Mutating a minibinder against CutA

The target is the divalent-cation tolerance protein CutA from Streptomycetaceae.

Target sequence: MADFLIVITTVDAHDAARKLSRSAVEACLAASGQVTGPIETTYRHLGEVSEGSEYQVTFRTTGDRREALEKHLVDNHPYDSPEVIAFTIDAGRAEYLDWLTRATR

Starting binder sequence: MLTLEDLRRIFGEAVARAIVRWSLEFLENPAPKPSVFRFGGLEIRLLLRPNPRAFEVKVRDPEGRLYVAEVPVEEVLSQ

This is the structural model for those sequences.
């Protein structure tokens, strides 16, 4: 289990992104949430290449919070089948990672 | 929010049938993005939302006018 993770989800509305960011941090499932957007997206689905505009929420959390954070995001997401993916944080400043641990307890 | 019957009345039976067909395809092949189709000069965007489980259907006509409907999954399945 990786000790520290970045978790990302994407949604079609700024207010929804802000709500997901706030609720996850309030529940101590992530140390922080960053809302980025609007972002342009290009994708293929059902034989079509489509374009759209979305918002991304980027969370910093610990490995032991990943499952609970993912469940929280899916349960509160305005999409039926949302994107929720994770990246390992291979290294970081020790003082920052200590804070990240304390903020997710 | 408009209904599927509203969309049928405004845009016709062929458009309504296409929306149902594409909604069924979405259910079989889910994605974390809208499905976007062009039909009869319209741009149609389908997004499945939970609680209640329903498609948000956005139709943009050639004049840029936007129509927004909610079509419950149960209604799609009953067509």
């Amino acid at each position: 289990m990786a000790d520290f993770l970045i978790v990302i989800t994407t949604v079609d509305a700024h207010d929804a992104a802000r709500k997901l960011s706030r609720s996850a941090v309030e529940a101590c499932l992530a140390a922080s949430g960053q809302v980025t957007g609007p972002i342009e997206t290009t994708y293929r689905h059902l034989g079509e290449v489509s374009e759209g505009s979305e918002y991304q929420v980027t969370f910093r959390t610990t490995g032991d919070r990943r499952e609970a954070l993912e469940k929280h995001l899916v349960d509160n997401h305005p999409y039926d089948s949302p994107e929720v993916i994770a990246f390992t944080i291979d290294a970081g400043r020790a003082e920052y990672l200590d804070w990240l641990t304390r903020a997710t307890r | 929010m408009l209904t599927l019957e509203d969309l049928r009345r405004i845009f016709g039976e062929a458009v309504a049938r296409a929306i149902v067909r594409w909604s069924l395809e979405f259910l079989e092949n889910p994605a974390p993005k809208p499905s976007v189709f062009r039909f009869g000069g319209l741009e149609i965007r389908l997004l499945l939302r939970p609680n209640p489980r329903a498609f948000e259907v956005k139709v943009r006509d050639p004049e840029g006018r936007l129509y927004v409907a909610e079509v419950p999954v149960e209604e799609v399945l009953s067509q």

Every structure and every verdict on binding here comes from computed predictions of the interface, not from measurement.

Q: The first candidate changes the binder's S to N at position 35, in strand 1, and R to D at position 49, in strand 2. How does it compare with the start?

A: It is a much poorer predicted binder, and the start remains the running best. Binder S35 originally hydrogen-bonds to target H45, while R49 forms a salt bridge with target D12 and a hydrogen bond to the backbone of P78. The candidate cannot be placed reliably on the target. An aspartate facing D12 may be repelled, but the paired mutations prevent assigning blame.

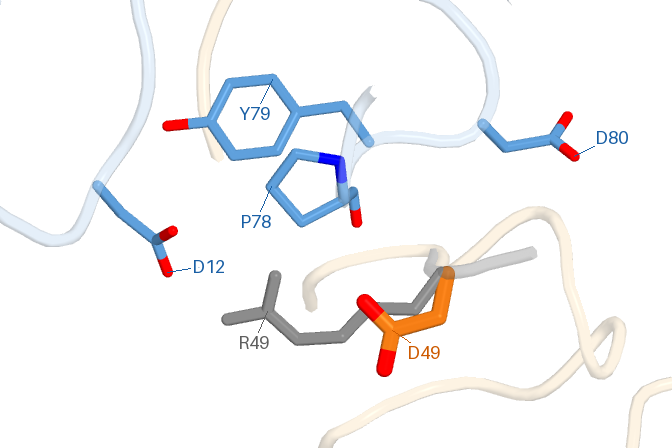
R to D at position 49, overlaid on the earlier pose, with the old side chain gray, the new one orange and target D12, P78, Y79 and D80 blue. These views use one predicted model apiece and draw its polar contacts as dashes; the text goes by what most predictions agree on, which may be fewer bonds.

Q: What happens with K to D at loop position 33 and L to Y at position 48 in strand 2?

A: Predicted binding is far poorer. In the running best, binder K33 lies against target Y43 and E54 and forms salt bridges with E54 and E83. Binder L48 rests on target D80, their backbones hydrogen-bonded. No dependable pose emerges for the candidate. A carboxylate between two glutamates is a plausible problem, though the larger tyrosine could also contribute.

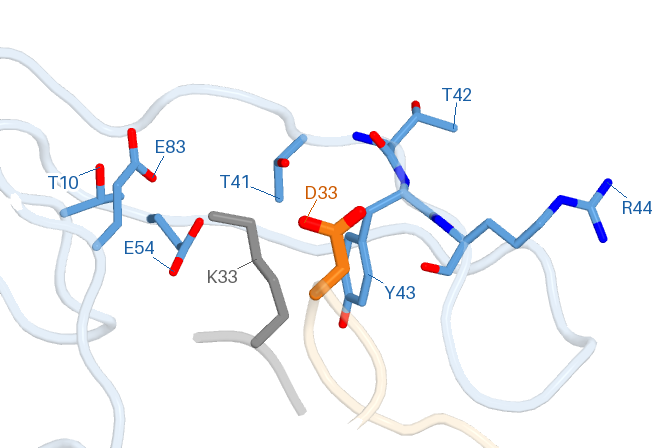
K to D at position 33, overlaid on the earlier pose, near target Y43, E54 and E83.

Q: How does the binder fare with two loop mutations, N to Y at position 51 and R to I at position 53?

A: It becomes a much poorer predicted binder. Binder N51 only grazes target D75, whereas R53 sits against target D80 in a salt bridge. Isoleucine cannot pair with a charge, which may explain the loss, but the new arrangement is uncertain and the tyrosine's share is unknown.

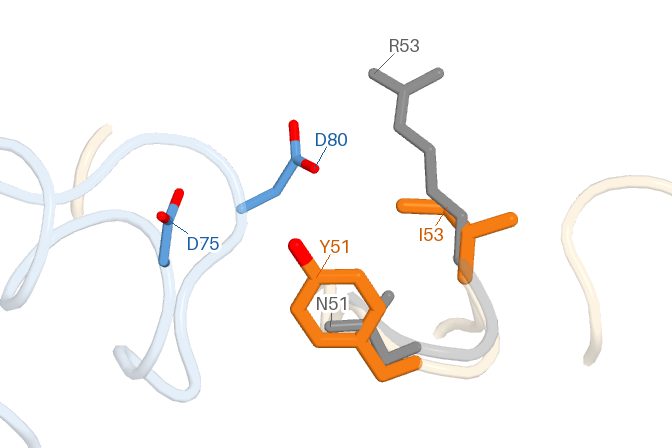
N to Y at position 51 and R to I at position 53, with target D75 and D80.

Q: What follows from A to S at position 31 and K to E at position 33, both in a loop?

A: The result is a far poorer predicted binder, with no trustworthy pose. Beforehand, binder A31 touches target H45 and K33 pairs with target E54 and E83. Both aspartate and glutamate at position 33 now accompany large losses, suggesting that this acidic patch needs a positive partner, although neither is tested alone.

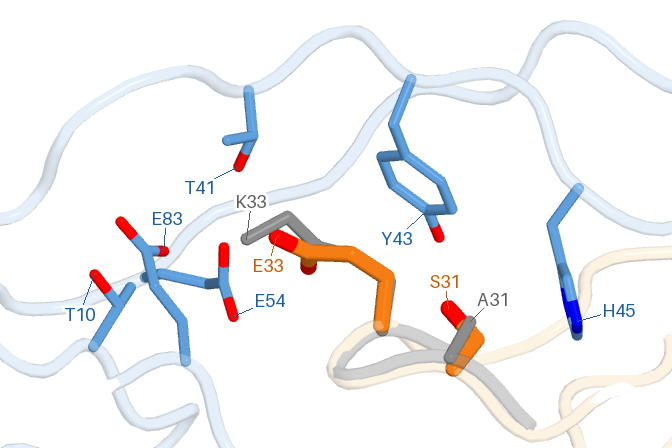
A to S at position 31 and K to E at position 33, with target Y43, H45, E54 and E83.

Q: A candidate combines V to L at position 36 in strand 1 with R to H at position 45 in strand 2. How does it do?

A: It is a poorer predicted binder. In the running best, V36 leans on target S50 and R45 hydrogen-bonds to the backbone of target E51. Histidine may be too short for that bond, or leucine may fit less neatly than valine. The candidate's placement is too uncertain to decide.

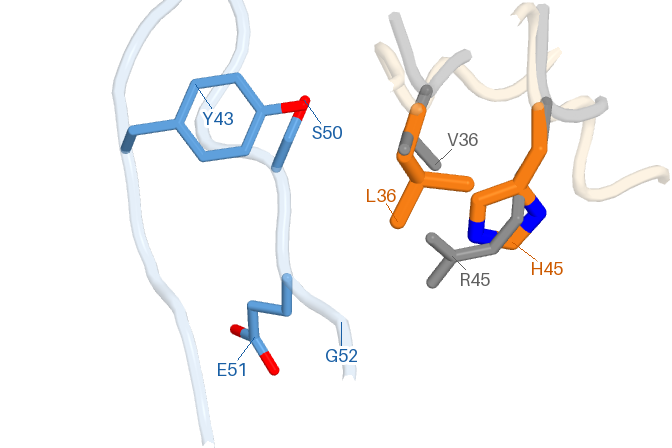
V to L at position 36 and R to H at position 45, with target Y43, S50, E51 and G52.

Q: What about V to H at position 36 together with P to Y at loop position 50?

A: This pair makes a poorer predicted binder. Binder H36 only brushes target E48 and S50, where valine sat against S50. Binder Y50 trades proline's packing with target P78, Y79 and D80 for contact with D75 and a backbone hydrogen bond to P78, while binder R49 loses its own bond to P78. Lost packing at either site could outweigh the gains.

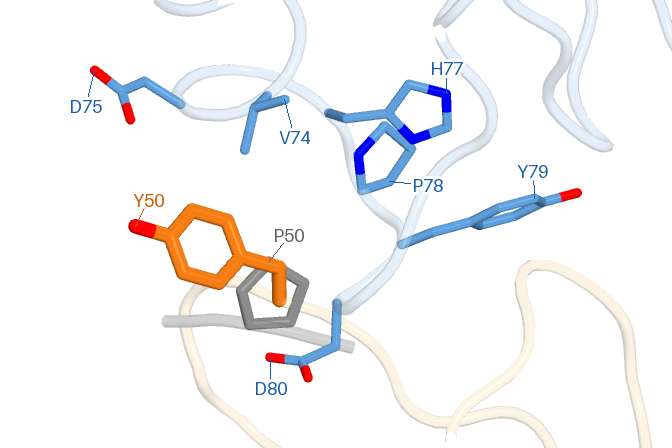
P to Y at position 50, with target D75, P78, Y79 and D80.

Q: What is the effect of E to H at position 56, in strand 3?

A: Predicted binding is poorer. Binder E56 sits near target D12, so removing its negative charge might seem helpful, yet the candidate has no reliable pose. The contacts do not explain this result.

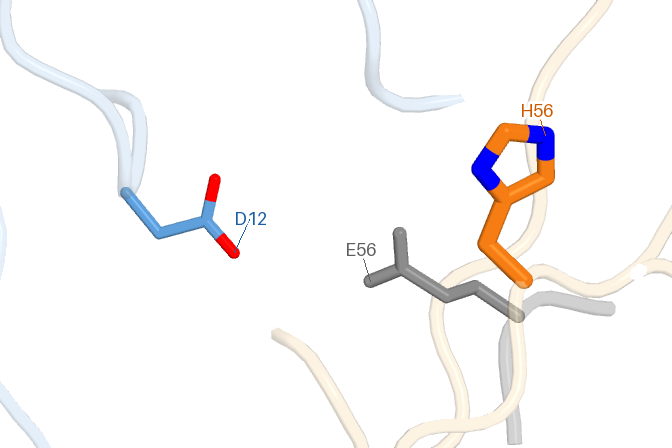
E to H at position 56, with target D12.

Q: How does S to A at position 35, in strand 1, turn out?

A: This candidate is a much better predicted binder and becomes the running best, carrying A35 forward. Serine's hydrogen bond to target H45 disappears, and alanine packs against target L46 instead. A polar group must shed water to enter an interface, and a hydrogen bond does not always repay that cost. A small nonpolar side chain seems better suited to this spot beside leucine.

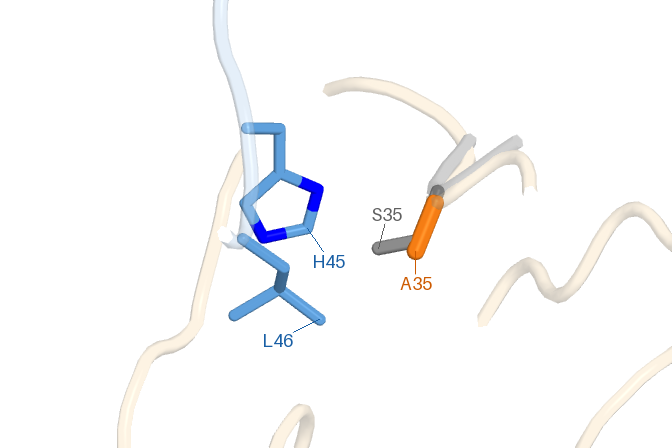
S to A at position 35, with target H45 and L46.

Q: With A35 in place, what does R to E at loop position 53 do?

A: It yields a far poorer predicted binder. Arginine's packing and salt bridge with target D80 give way to a negative charge near that aspartate. This single mutation supports the idea that charge pairing matters here, and agrees with the earlier candidate containing I53.

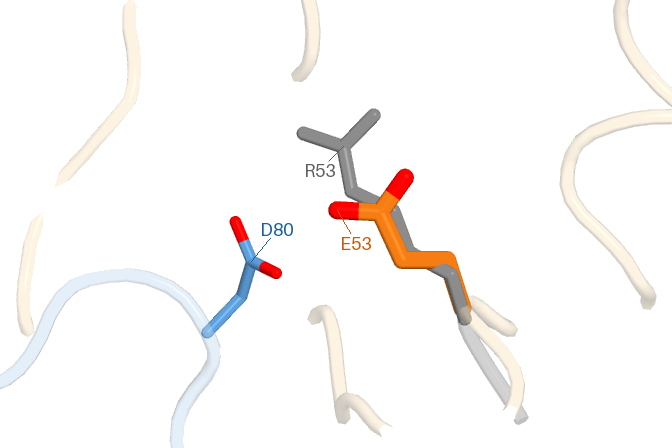
R to E at position 53, with target D80.

Q: What comes of P to K at loop position 50?

A: The candidate is a better predicted binder, so K50 joins A35 in the running best. Lysine keeps proline's packing against target Y79 and D80, hydrogen-bonds to the backbone of V74, and makes a backbone-to-backbone bond with P78. Unlike proline, it has a backbone NH to donate. Binder R49 again loses its bond to P78. Since Y50 made the same exchange at P78, the retained packing and the V74 bond are the likelier advantages.

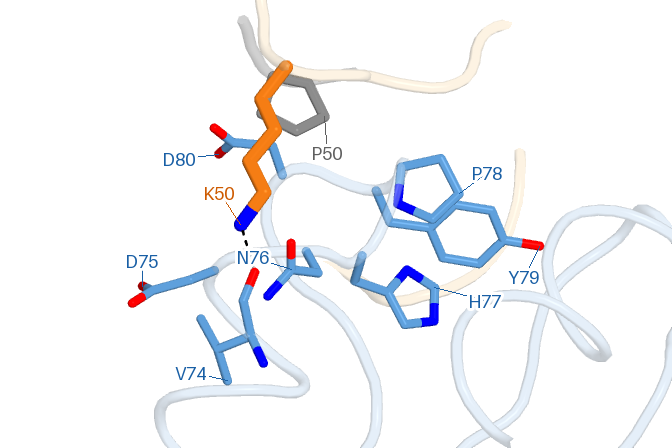
P to K at position 50, with target V74, P78, Y79 and D80.

Q: How does P to L at loop position 34 compare with the running best?

A: Predicted binding is much poorer. The backbone hydrogen bond from this position to target Y43 survives. Elsewhere, binder F26 gains contact with target L46, and binder R45 loses its bond to the backbone of target E51. Proline's rigidity may help hold the loop in shape, though these small contact changes do not clearly account for so large a drop.

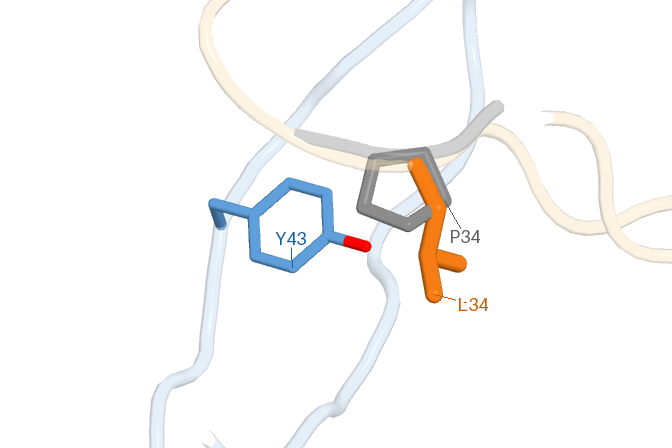
P to L at position 34, with target Y43.

Q: What is the outcome of L to R at position 48, in strand 2?

A: A far poorer predicted binder results. Arginine keeps leucine's backbone bond and packing with target D80 and adds a salt bridge to it. However, binder R53 stops packing against D80, and binder K50 leaves target Y79 while gaining a bond to the backbone of D75. The extra arginine may disturb its neighbors, so a new salt bridge need not be a net gain.

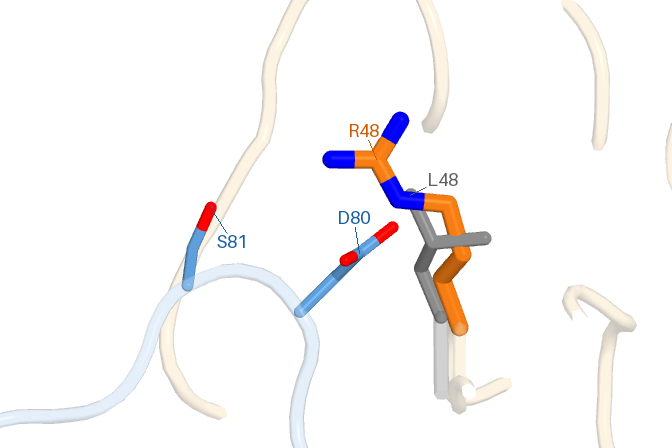
L to R at position 48, with target D80 and S81.

Q: Next along that strand, what does R to E at position 49 do?

A: It makes the design a much poorer predicted binder. The salt bridge with target D12 is gone, glutamate only skims target P78, Y79 and D80, and binder R53 loses its packing against D80. Together with the earlier candidate containing D49, this suggests that the acidic surroundings call for a positive side chain.

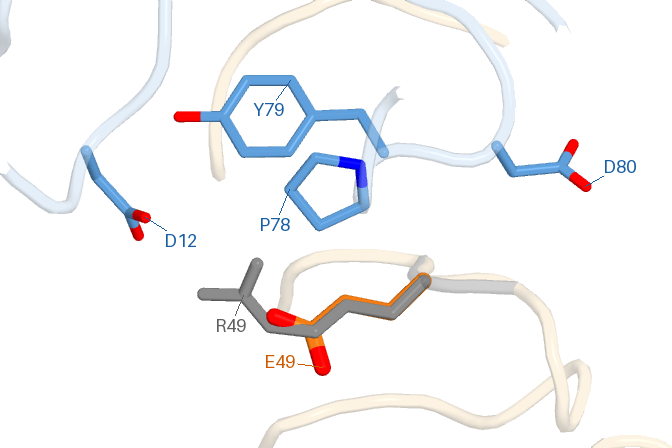
R to E at position 49, with target D12, P78, Y79 and D80.

Q: How does a candidate with L to Y at position 47, also in strand 2, fare?

A: Its predicted binding is far poorer. Both leucine and tyrosine lie against target Y79, but with tyrosine present, binder K50 loses its contact with Y79 and gains one with target D75. The larger ring may crowd this patch. As with R48, a large loss coincides with K50 leaving Y79, though that does not establish the cause.

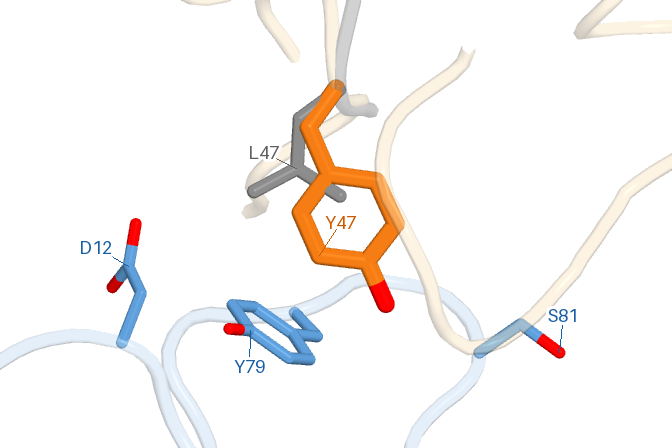
L to Y at position 47, with target D12, Y79 and S81.

Q: What happens with K to F at loop position 50?

A: The candidate is a poorer predicted binder. Phenylalanine keeps the backbone bond with target P78 and rests on D75, but gives up lysine's bond to V74 and its packing with Y79 and D80. Tyrosine made the same contacts here, so both rings appear to settle against D75 at the expense of more useful interactions.

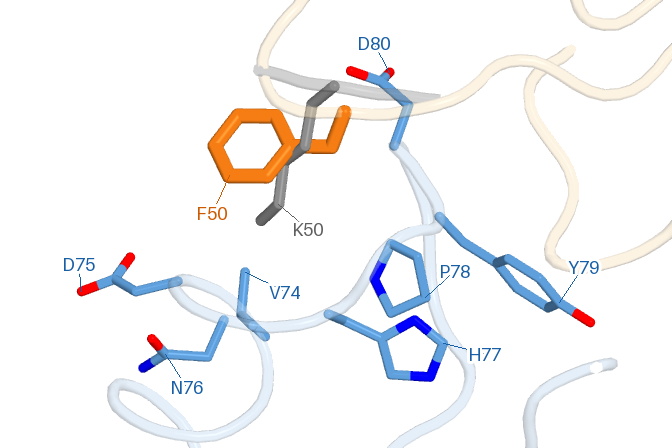
K to F at position 50, with target V74, D75, P78, Y79 and D80.

Q: In strand 1, what is the effect of A to N at position 35?

A: Asparagine gives a poorer predicted binder. It hydrogen-bonds to target H45, as serine did, in place of alanine's contact with L46. Binder K33 gains a bond to target T10, but binder F26, F37 and R53 lose their packing with target H45, L46 and D80, respectively. Both polar residues trail alanine, suggesting that compact nonpolar packing is worth more here than bonding to H45.

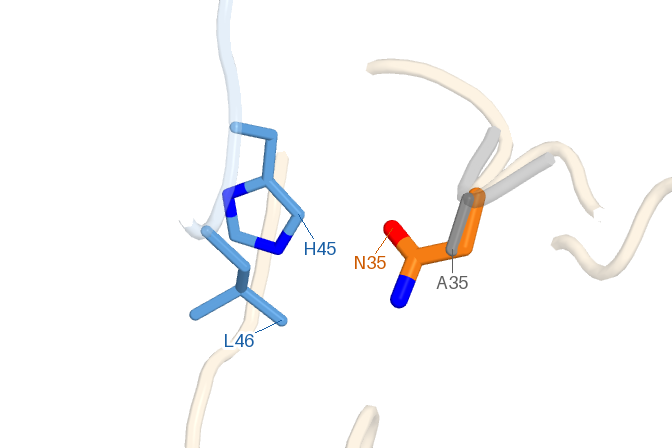
A to N at position 35, with target H45 and L46.

Q: What follows from E to K at position 25 and F to V at position 26, both in helix 2?

A: The pair produces a better predicted binder, and both mutations enter the running best. Binder E25 and F26 previously rest on target L46 and H45, respectively, whereas K25 and V26 each make only glancing contact with L46. Binder W22 now packs against L46, while binder F37 loses that contact and R53 no longer packs against target D80. The helix may settle differently, or the added positive charge may suit an acidic target surface. Neither mutation can be credited alone.

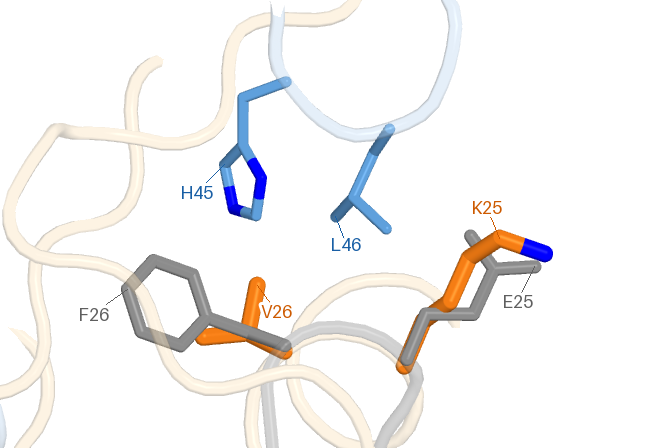
E to K at position 25 and F to V at position 26, with target H45 and L46.

The overall best design carries E to K at position 25, F to V at position 26, S to A at position 35 and P to K at position 50. It is a much better predicted binder than the start, with a confidently modelled interface.

Final binder sequence: MLTLEDLRRIFGEAVARAIVRWSLKVLENPAPKPAVFRFGGLEIRLLLRKNPRAFEVKVRDPEGRLYVAEVPVEEVLSQ

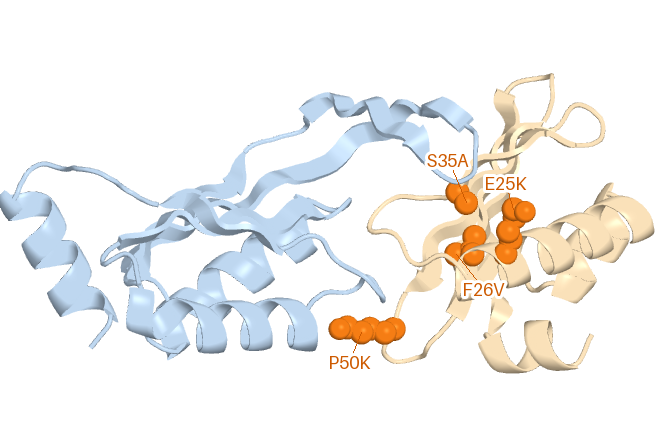
The whole final complex, with the target pale blue, the binder pale orange and the side chains that differ from the start as orange spheres.

Against this target, the predictions favor positive binder side chains facing its acidic residues: K33 with E54 and E83, R49 with D12, and R53 with D80. They favor lysine at position 50, reaching the target backbone at V74 and P78 while lying against Y79 and D80, with leucines kept at binder positions 47 and 48. Near target H45 and L46, they favor a small nonpolar residue at position 35 and the combination of K25 and V26, with which binder W22 meets L46. Proline is preferred to leucine at position 34, while the case for keeping V36 and R45 rests only on paired mutations.

The predictions disfavor acidic residues at binder positions 49 and 53, and probably 33, along with polar residues at 35, aromatic rings at 50 and the larger side chains tried at 47 and 48. They also caution against judging a charge in isolation, since adding a salt bridge through R48 and removing a like charge through H56 both give poorer predicted binders.